# A minibinder against a DUF488 domain-containing protein

The binder covers a mostly helical surface of a bacterial DUF488 domain-containing protein, where nonpolar side chains lie beside charged ones. All structures and binding effects described here are computed, not measured.

Target sequence: MPQVNRLKLPSASAKQQVVRQGLWNDGRTAESADFFTIGYTGRKTEELLETLRSAGVRTLLDVRQTPVSMYRPELSKSNLRQLVESYGMLYVHMPELGVPRDIRAKAIETGSRDAIWEWYDEYVVDPYLRMNLHHFLNSVEHPVAMMCVEIDPAECHRHRLFLALEGMGLRGFDL

Starting binder sequence: NNLEKLLEFLAAQKKAFKEYYEERKDKVSPEEHEKRMRHIAAIGYSGLKEKEKDLGVSLGISAEEFYKYLMSN

Backbone model:
Amino acid sequence: MPQVNRLKLPSASAKQQVVRQGLWNDGRTAESADFFTIGYTGRKTEELLETLRSAGVRTLLDVRQTPVSMYRPELSKSNLRQLVESYGMLYVHMPELGVPRDIRAKAIETGSRDAIWEWYDEYVVDPYLRMNLHHFLNSVEHPVAMMCVEIDPAECHRHRLFLALEGMGLRGFDL
Amino acid sequence: NNLEKLLEFLAAQKKAFKEYYEERKDKVSPEEHEKRMRHIAAIGYSGLKEKEKDLGVSLGISAEEFYKYLMSN
């Protein structure tokens, strides 16, 4: 078994991630999208910014509750704003669309992300739609991309926003 | 009249907020209910700022003043 570490076999997880990403966008195109979502894990910062620029994104909406990245400090709020603006886009931080730390911690203790999604739908998504009459996408330069950490949208609260906006008739695309 | 449109939007926000308040008050402790309602108010405040940009007018109110308005009769 000593050479197994030097000869990596493709993992089922890596193939599942490729298939999962295709399924999220199946039947969609970036050209027809009213809005985007994006995660930064696994992307170089320059690739993140060029992906946004190439899609024609005008505004990056940072929906992280706490916009700090200790291991990638260029993705923390102040640094990220400067980078995004240097690429000709706008940056807006909307912490009210994030998941509070105590809600996230309780879900980790129970071992279920479903509690996060149930809370997020009830106390973020539904109030945003009912109180703001879905002016969300009309208040900034379009198109917008909602950004959080995870590359897989199913692991991130951004996907709850994605599904809710599509339920209202808007077309999304996960970059 | 854009100020009138802004005030109508604000009144609609208050009505929705009061409905949330009543719908959820018995689901959790009073302390947790207030924490959750303040989060909903923060959602609404962001929408007020967006609407102000759309209409080119501003009420100049703070997030705390907005919360007090939502809670008022």

Each variant is compared with the template, the best design so far. Binder residues run from 1 to 73; every higher number below belongs to the target.

## Helix 1 and its surroundings

Problem: Binder Phe9 rests on target Asn132, Leu133 and His135, Arg24 pairs with Glu122, and Asp54 grazes Asn138. Does F9L+R24Q+D54Y gain or lose affinity?

Solution: It loses much predicted affinity. No reliable complex emerges, leaving the lost salt bridge only a possible cause.

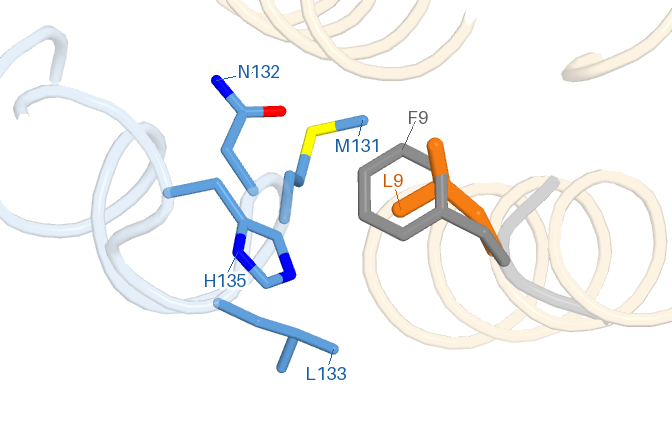
F9L overlaid on the template's pose near Leu133 and His135, with the old side chain gray, the new orange and target residues blue. Dashes in these pictures mark polar contacts in a single prediction; only those that persist from model to model count as bonds in the text.

Problem: Tyr20 hydrogen-bonds to target Asp126; His33 and Ala63 lack lasting contacts. Would Y20L+H33L+A63E compromise the binder's hold?

Solution: Unlikely; the predicted hold tightens, and this becomes the template. Leu20 trades Asp126 for Met131, suggesting that nonpolar packing suits this spot.

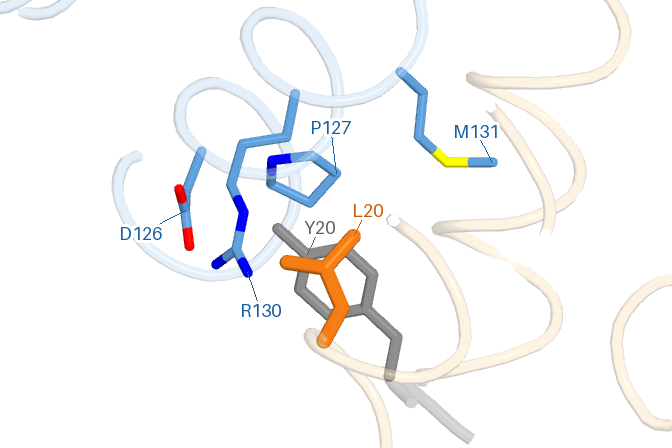
Y20L beside Asp126, Pro127, Arg130 and Met131.

Problem: Leu20 covers target Pro127, Arg130 and Met131, Lys27 pairs with Glu122, and Gly44 skims Met131 and Asn132. Weaker or stronger: the binder with L20M+K27Q+G44N?

Solution: Much weaker, by prediction. Met20 keeps leucine's partners, but Gln27 loses the salt bridge. Asn44 hydrogen-bonds to Asn132, possibly displacing neighboring Ile43, which sheds contacts.

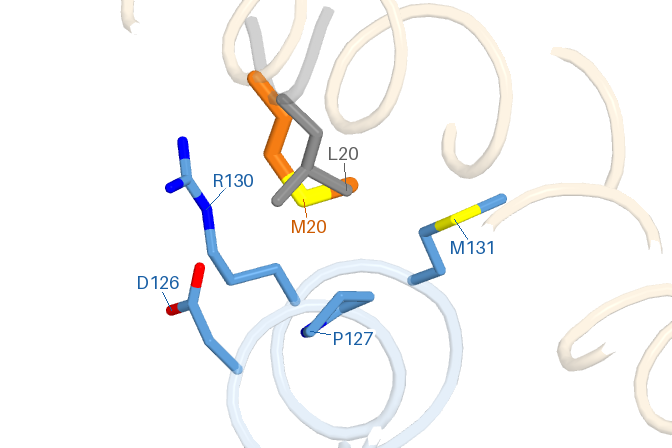
L20M beside Pro127, Arg130 and Met131.

## Helix 2 and the charged end of helix 1

Problem: Glu50 only brushes target His135, while Leu10 and Ile61 lack steady contacts. Does L10A+E50F+I61L reduce binding?

Solution: No, predicted binding increases, and these mutations carry forward. Phe50 lies against Val92, Met94, Leu137, Ser139 and Val140, a largely nonpolar patch that probably prefers a ring to a charge.

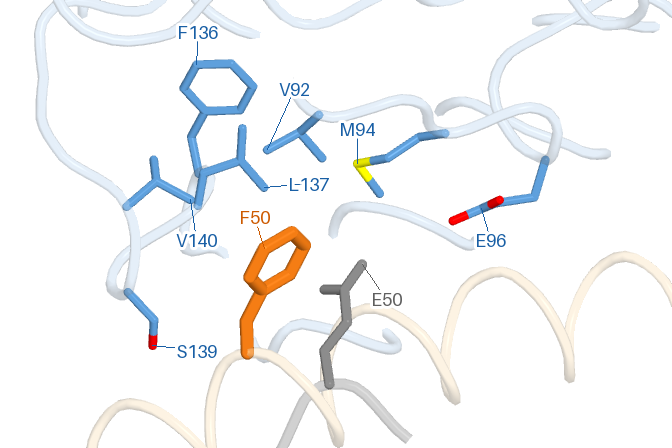
E50F among Val92, Met94, Leu137, Ser139 and Val140.

Problem: Ala12 touches target Leu133, while Arg24 and Lys27 pair with Asp126 and Glu122, respectively. Does A12S+R24I+K27I gain or lose affinity?

Solution: Predicted affinity drops sharply, with no dependable placement of the binder. Isoleucines cannot pair with those acids, a plausible cause.

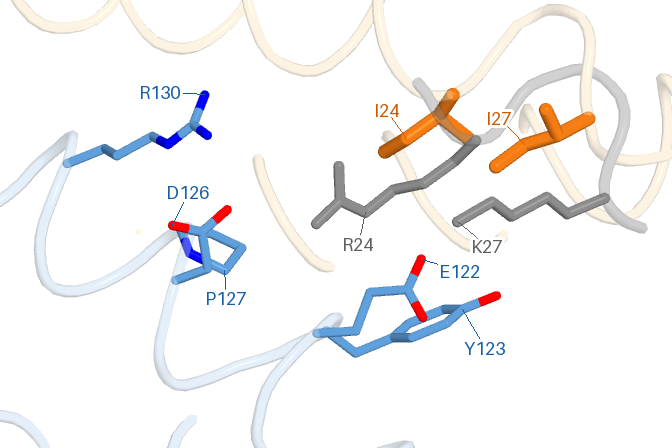
R24I+K27I with Glu122, Tyr123 and Asp126.

Problem: Glu19 and Glu23 pair with target Arg130, and Arg24 engages Glu122, Tyr123 and Asp126. Would E19D+E23I+R24I compromise the hold?

Solution: Yes, severely, the prediction suggests. The bound position is unresolved, perhaps because too much charge pairing disappears.

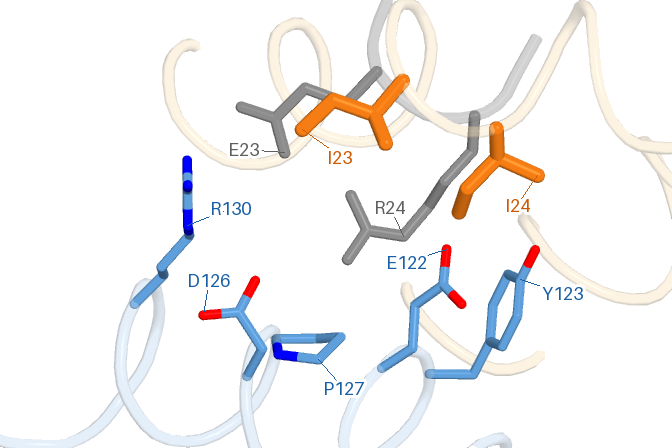
E23I+R24I with Glu122, Asp126 and Arg130.

Problem: Gln13 hydrogen-bonds to the backbone of target Met131, Gly47 grazes Asn132, and Ser62 has no regular partner. Weaker or stronger: Q13M+G47M+S62T?

Solution: Far weaker as computed. Met47 reaches Tyr128 and Met131, but Met13 loses the hydrogen bond and helix 1 leaves Leu133. The added bulk may shift the binder.

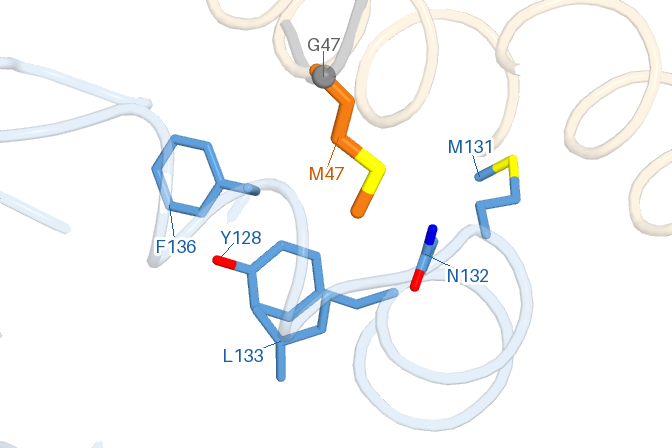
G47M beside Tyr128, Met131 and Asn132.

Problem: Ile43 nestles among target Glu96, Val124, Pro127 and Tyr128, while Glu23 and Arg24 supply salt bridges. Does E23F+R24A+I43R reduce binding?

Solution: Yes, predicted binding falls steeply, with no trustworthy structure. Burying arginine's charge could be costly, as could losing the bridges.

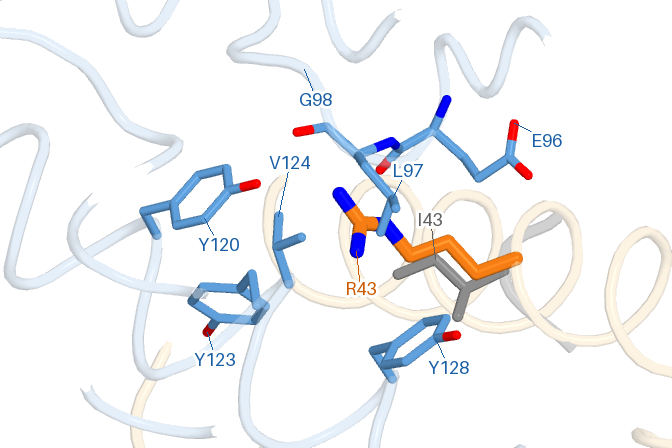
I43R overlaid on the template's pose near Glu96, Val124 and Tyr128.

Problem: Leu20 contacts target Met131, Gly44 skims it, and Arg24 pairs with Asp126. Does L20W+R24N+G44W gain or lose affinity?

Solution: It loses heavily in the prediction, and no convincing complex forms. The tryptophans may overcrowd Met131, while asparagine lacks arginine's charge.

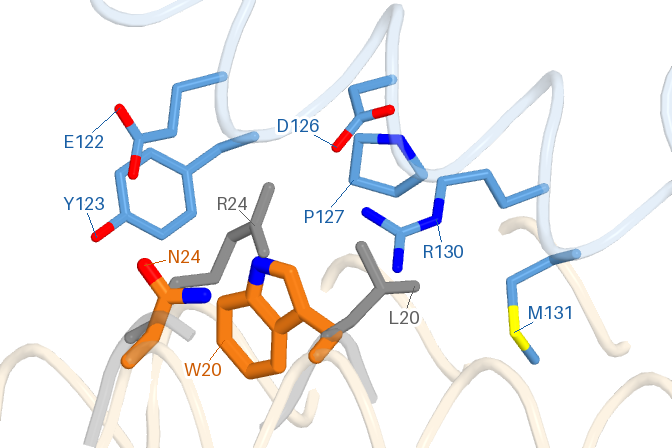
L20W+R24N overlaid on the template's pose near Asp126 and Met131.

Problem: Glu23, Arg24 and Lys27 pair with target Arg130, Asp126 and Glu122, respectively. Would E23R+R24Y+K27F compromise the hold?

Solution: Yes, the modelled hold loosens greatly. Arg23 pairs with Asp126 but approaches positive Arg130, Tyr24 retains only Tyr123, and Phe27 disengages. The new bridge apparently cannot replace those lost.

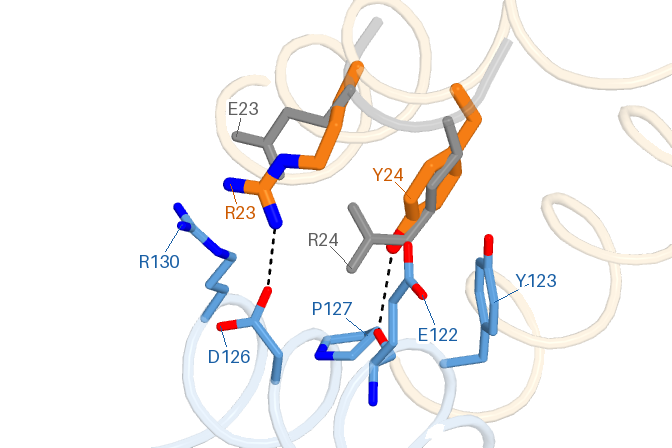
E23R+R24Y beside Tyr123, Asp126 and Arg130.

## The nonpolar contacts

Problem: Leu20 covers target Pro127 and Met131, Phe50 covers Val92 and Met94, and Asp54 brushes Ser139. Weaker or stronger: L20D+F50H+D54L?

Solution: Much weaker, by prediction, with no settled binding position. Polar replacements probably suit both greasy patches poorly.

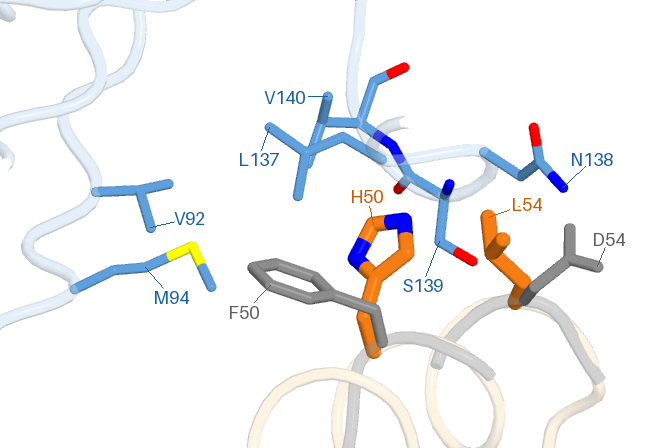
F50H+D54L overlaid on the template's pose near Val92, Met94 and Ser139.

Problem: Gln13 hydrogen-bonds to target Met131, Ile43 touches Val124, Pro127 and Tyr128, and Gly47 skims Asn132. Does Q13F+I43L+G47S reduce binding?

Solution: Yes, computed binding falls greatly. Phe13 keeps Met131 without the hydrogen bond, and Leu43 contacts only Glu96 and Leu97. Side-chain shape may matter alongside hydrophobicity.

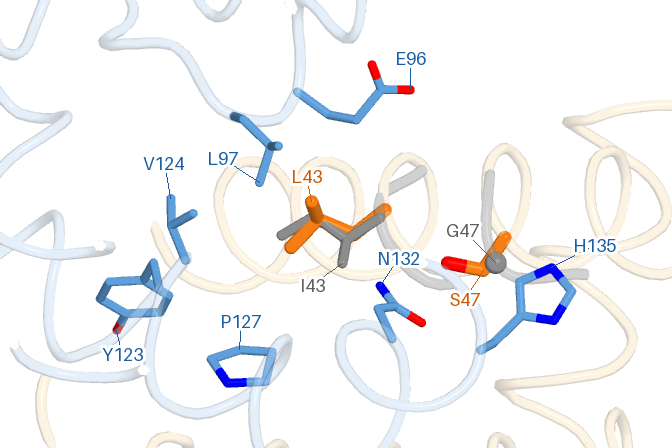
I43L+G47S near Glu96, Leu97, Val124 and Asn132.

Problem: Phe17 and Leu20 rest on target Met131, and Lys27 pairs with Glu122. Does F17H+L20I+K27D gain or lose affinity?

Solution: A large loss is predicted. His17 hardly reaches Met131, Ile20 leaves it, and Asp27 faces negative Glu122. Thinner packing and repulsion plausibly combine.

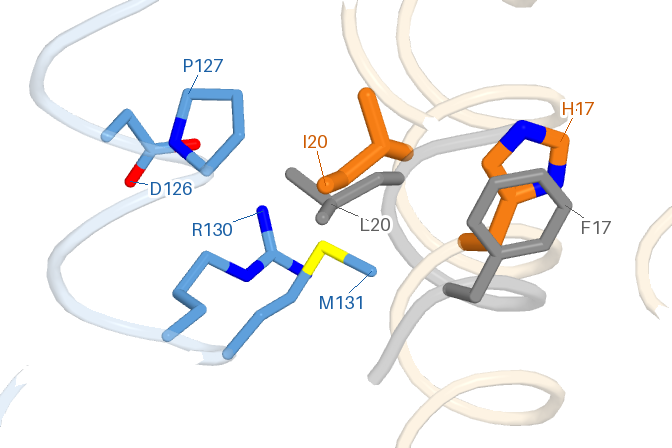
F17H+L20I beside Pro127, Arg130 and Met131.

Problem: Phe9 touches target Leu133, Leu20 covers Pro127, Arg130 and Met131, and Asp26 has no lasting contact. Would F9V+L20M+D26K compromise the hold?

Solution: Unlikely; the predicted hold tightens, making this the template. Val9 meets His135, Met20 keeps leucine's partners, and Ser46 and the Ile43 backbone gain hydrogen bonds to Asn132, which may help. L20M also appears in an earlier variant predicted to bind less well, so it earns no separate credit.

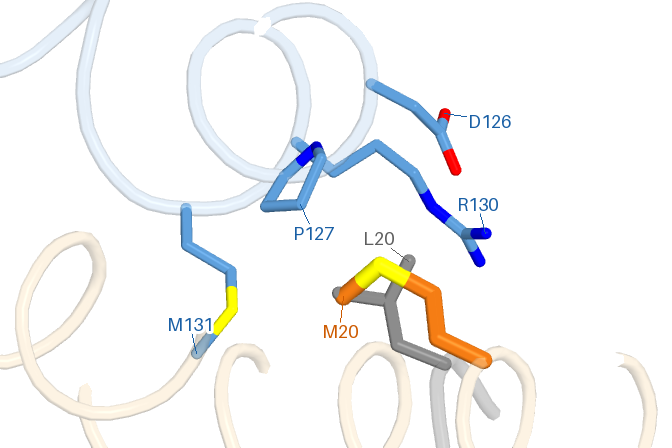
L20M near Pro127, Arg130 and Met131.

## Around target Tyr123

Problem: Arg24 pairs with target Glu122 and Asp126, Lys51 touches His135, and Leu70 touches Met131. Weaker or stronger: R24M+K51R+L70M?

Solution: Weaker, as modelled. Met24 keeps Tyr123 and Arg51 keeps His135, while Met70 scarcely reaches Met131. The missing salt bridges likely contribute.

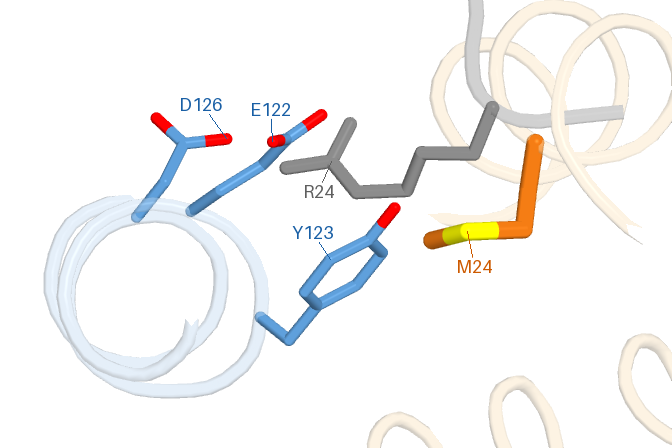
R24M beside Glu122, Tyr123 and Asp126.

Problem: Arg36 engages target Asp102, Ile103, Trp119 and Tyr123, Ile40 touches Pro127, and Phe50 covers Val92 and Met94. Does R36L+I40L+F50H reduce binding?

Solution: Yes, predicted binding drops sharply. Leu40 keeps Pro127, but Leu36 retains only Tyr123. His50 swaps its packing for a hydrogen bond to Glu96, probably a poor exchange.

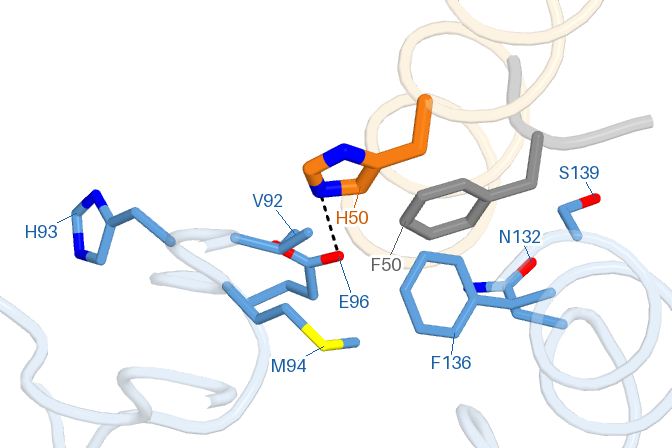
F50H near Val92, Met94 and Glu96.

Problem: Glu19, Lys27 and Arg36 pair with target Arg130, Glu122 and Asp102, respectively. Does E19I+K27T+R36Y gain or lose affinity?

Solution: It loses predicted affinity. Tyr36 rests on Tyr123, which seemingly cannot compensate for the missing salt bridges.

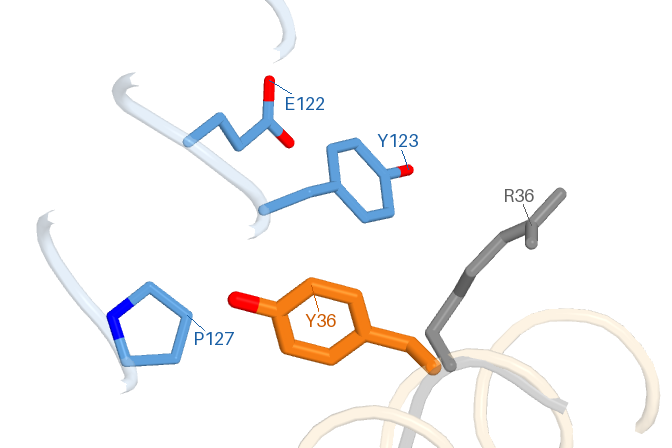
R36Y near Tyr123, with the template overlaid on the variant's pose.

## The whole interface

The best design combines F9V+L10A+Y20M+D26K+H33L+E50F+I61L+A63E. It is predicted to bind far better than the start, with a confidently modelled interface.

Final sequence: NNLEKLLEVAAAQKKAFKEMYEERKKKVSPEELEKRMRHIAAIGYSGLKFKEKDLGVSLGLSEEEFYKYLMSN

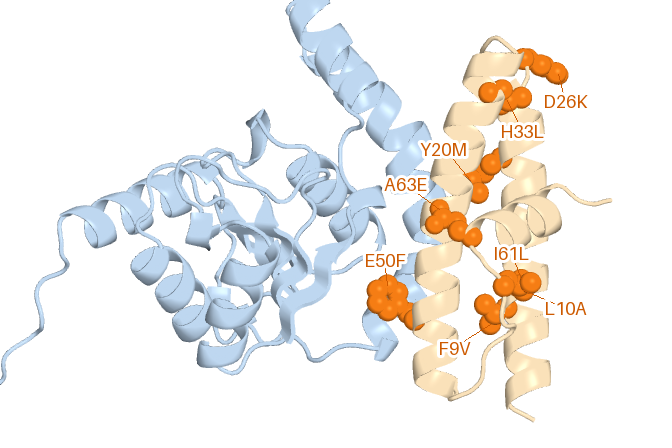
The final complex, with the target pale blue, the binder pale orange and mutated side chains as orange spheres.

Because mutations come in groups, individual preferences are inferences. The predictions favor nonpolar packing: methionine or leucine at binder position 20 against target Pro127 and Met131, Phe17 on Met131, Ile43 against Val124 and Tyr128, and Phe50 on Val92 and Met94.

They also favor complementary polar partners: binder Arg24 and Lys27 facing the target's Glu122 and Asp126 patch, Arg36 facing Asp102, Glu19 facing Arg130, and Gln13 hydrogen-bonding to Met131. They disfavor removing those charges, enlarging Gly44 or Gly47, placing a charge at 20 or 43, and using histidine at 50.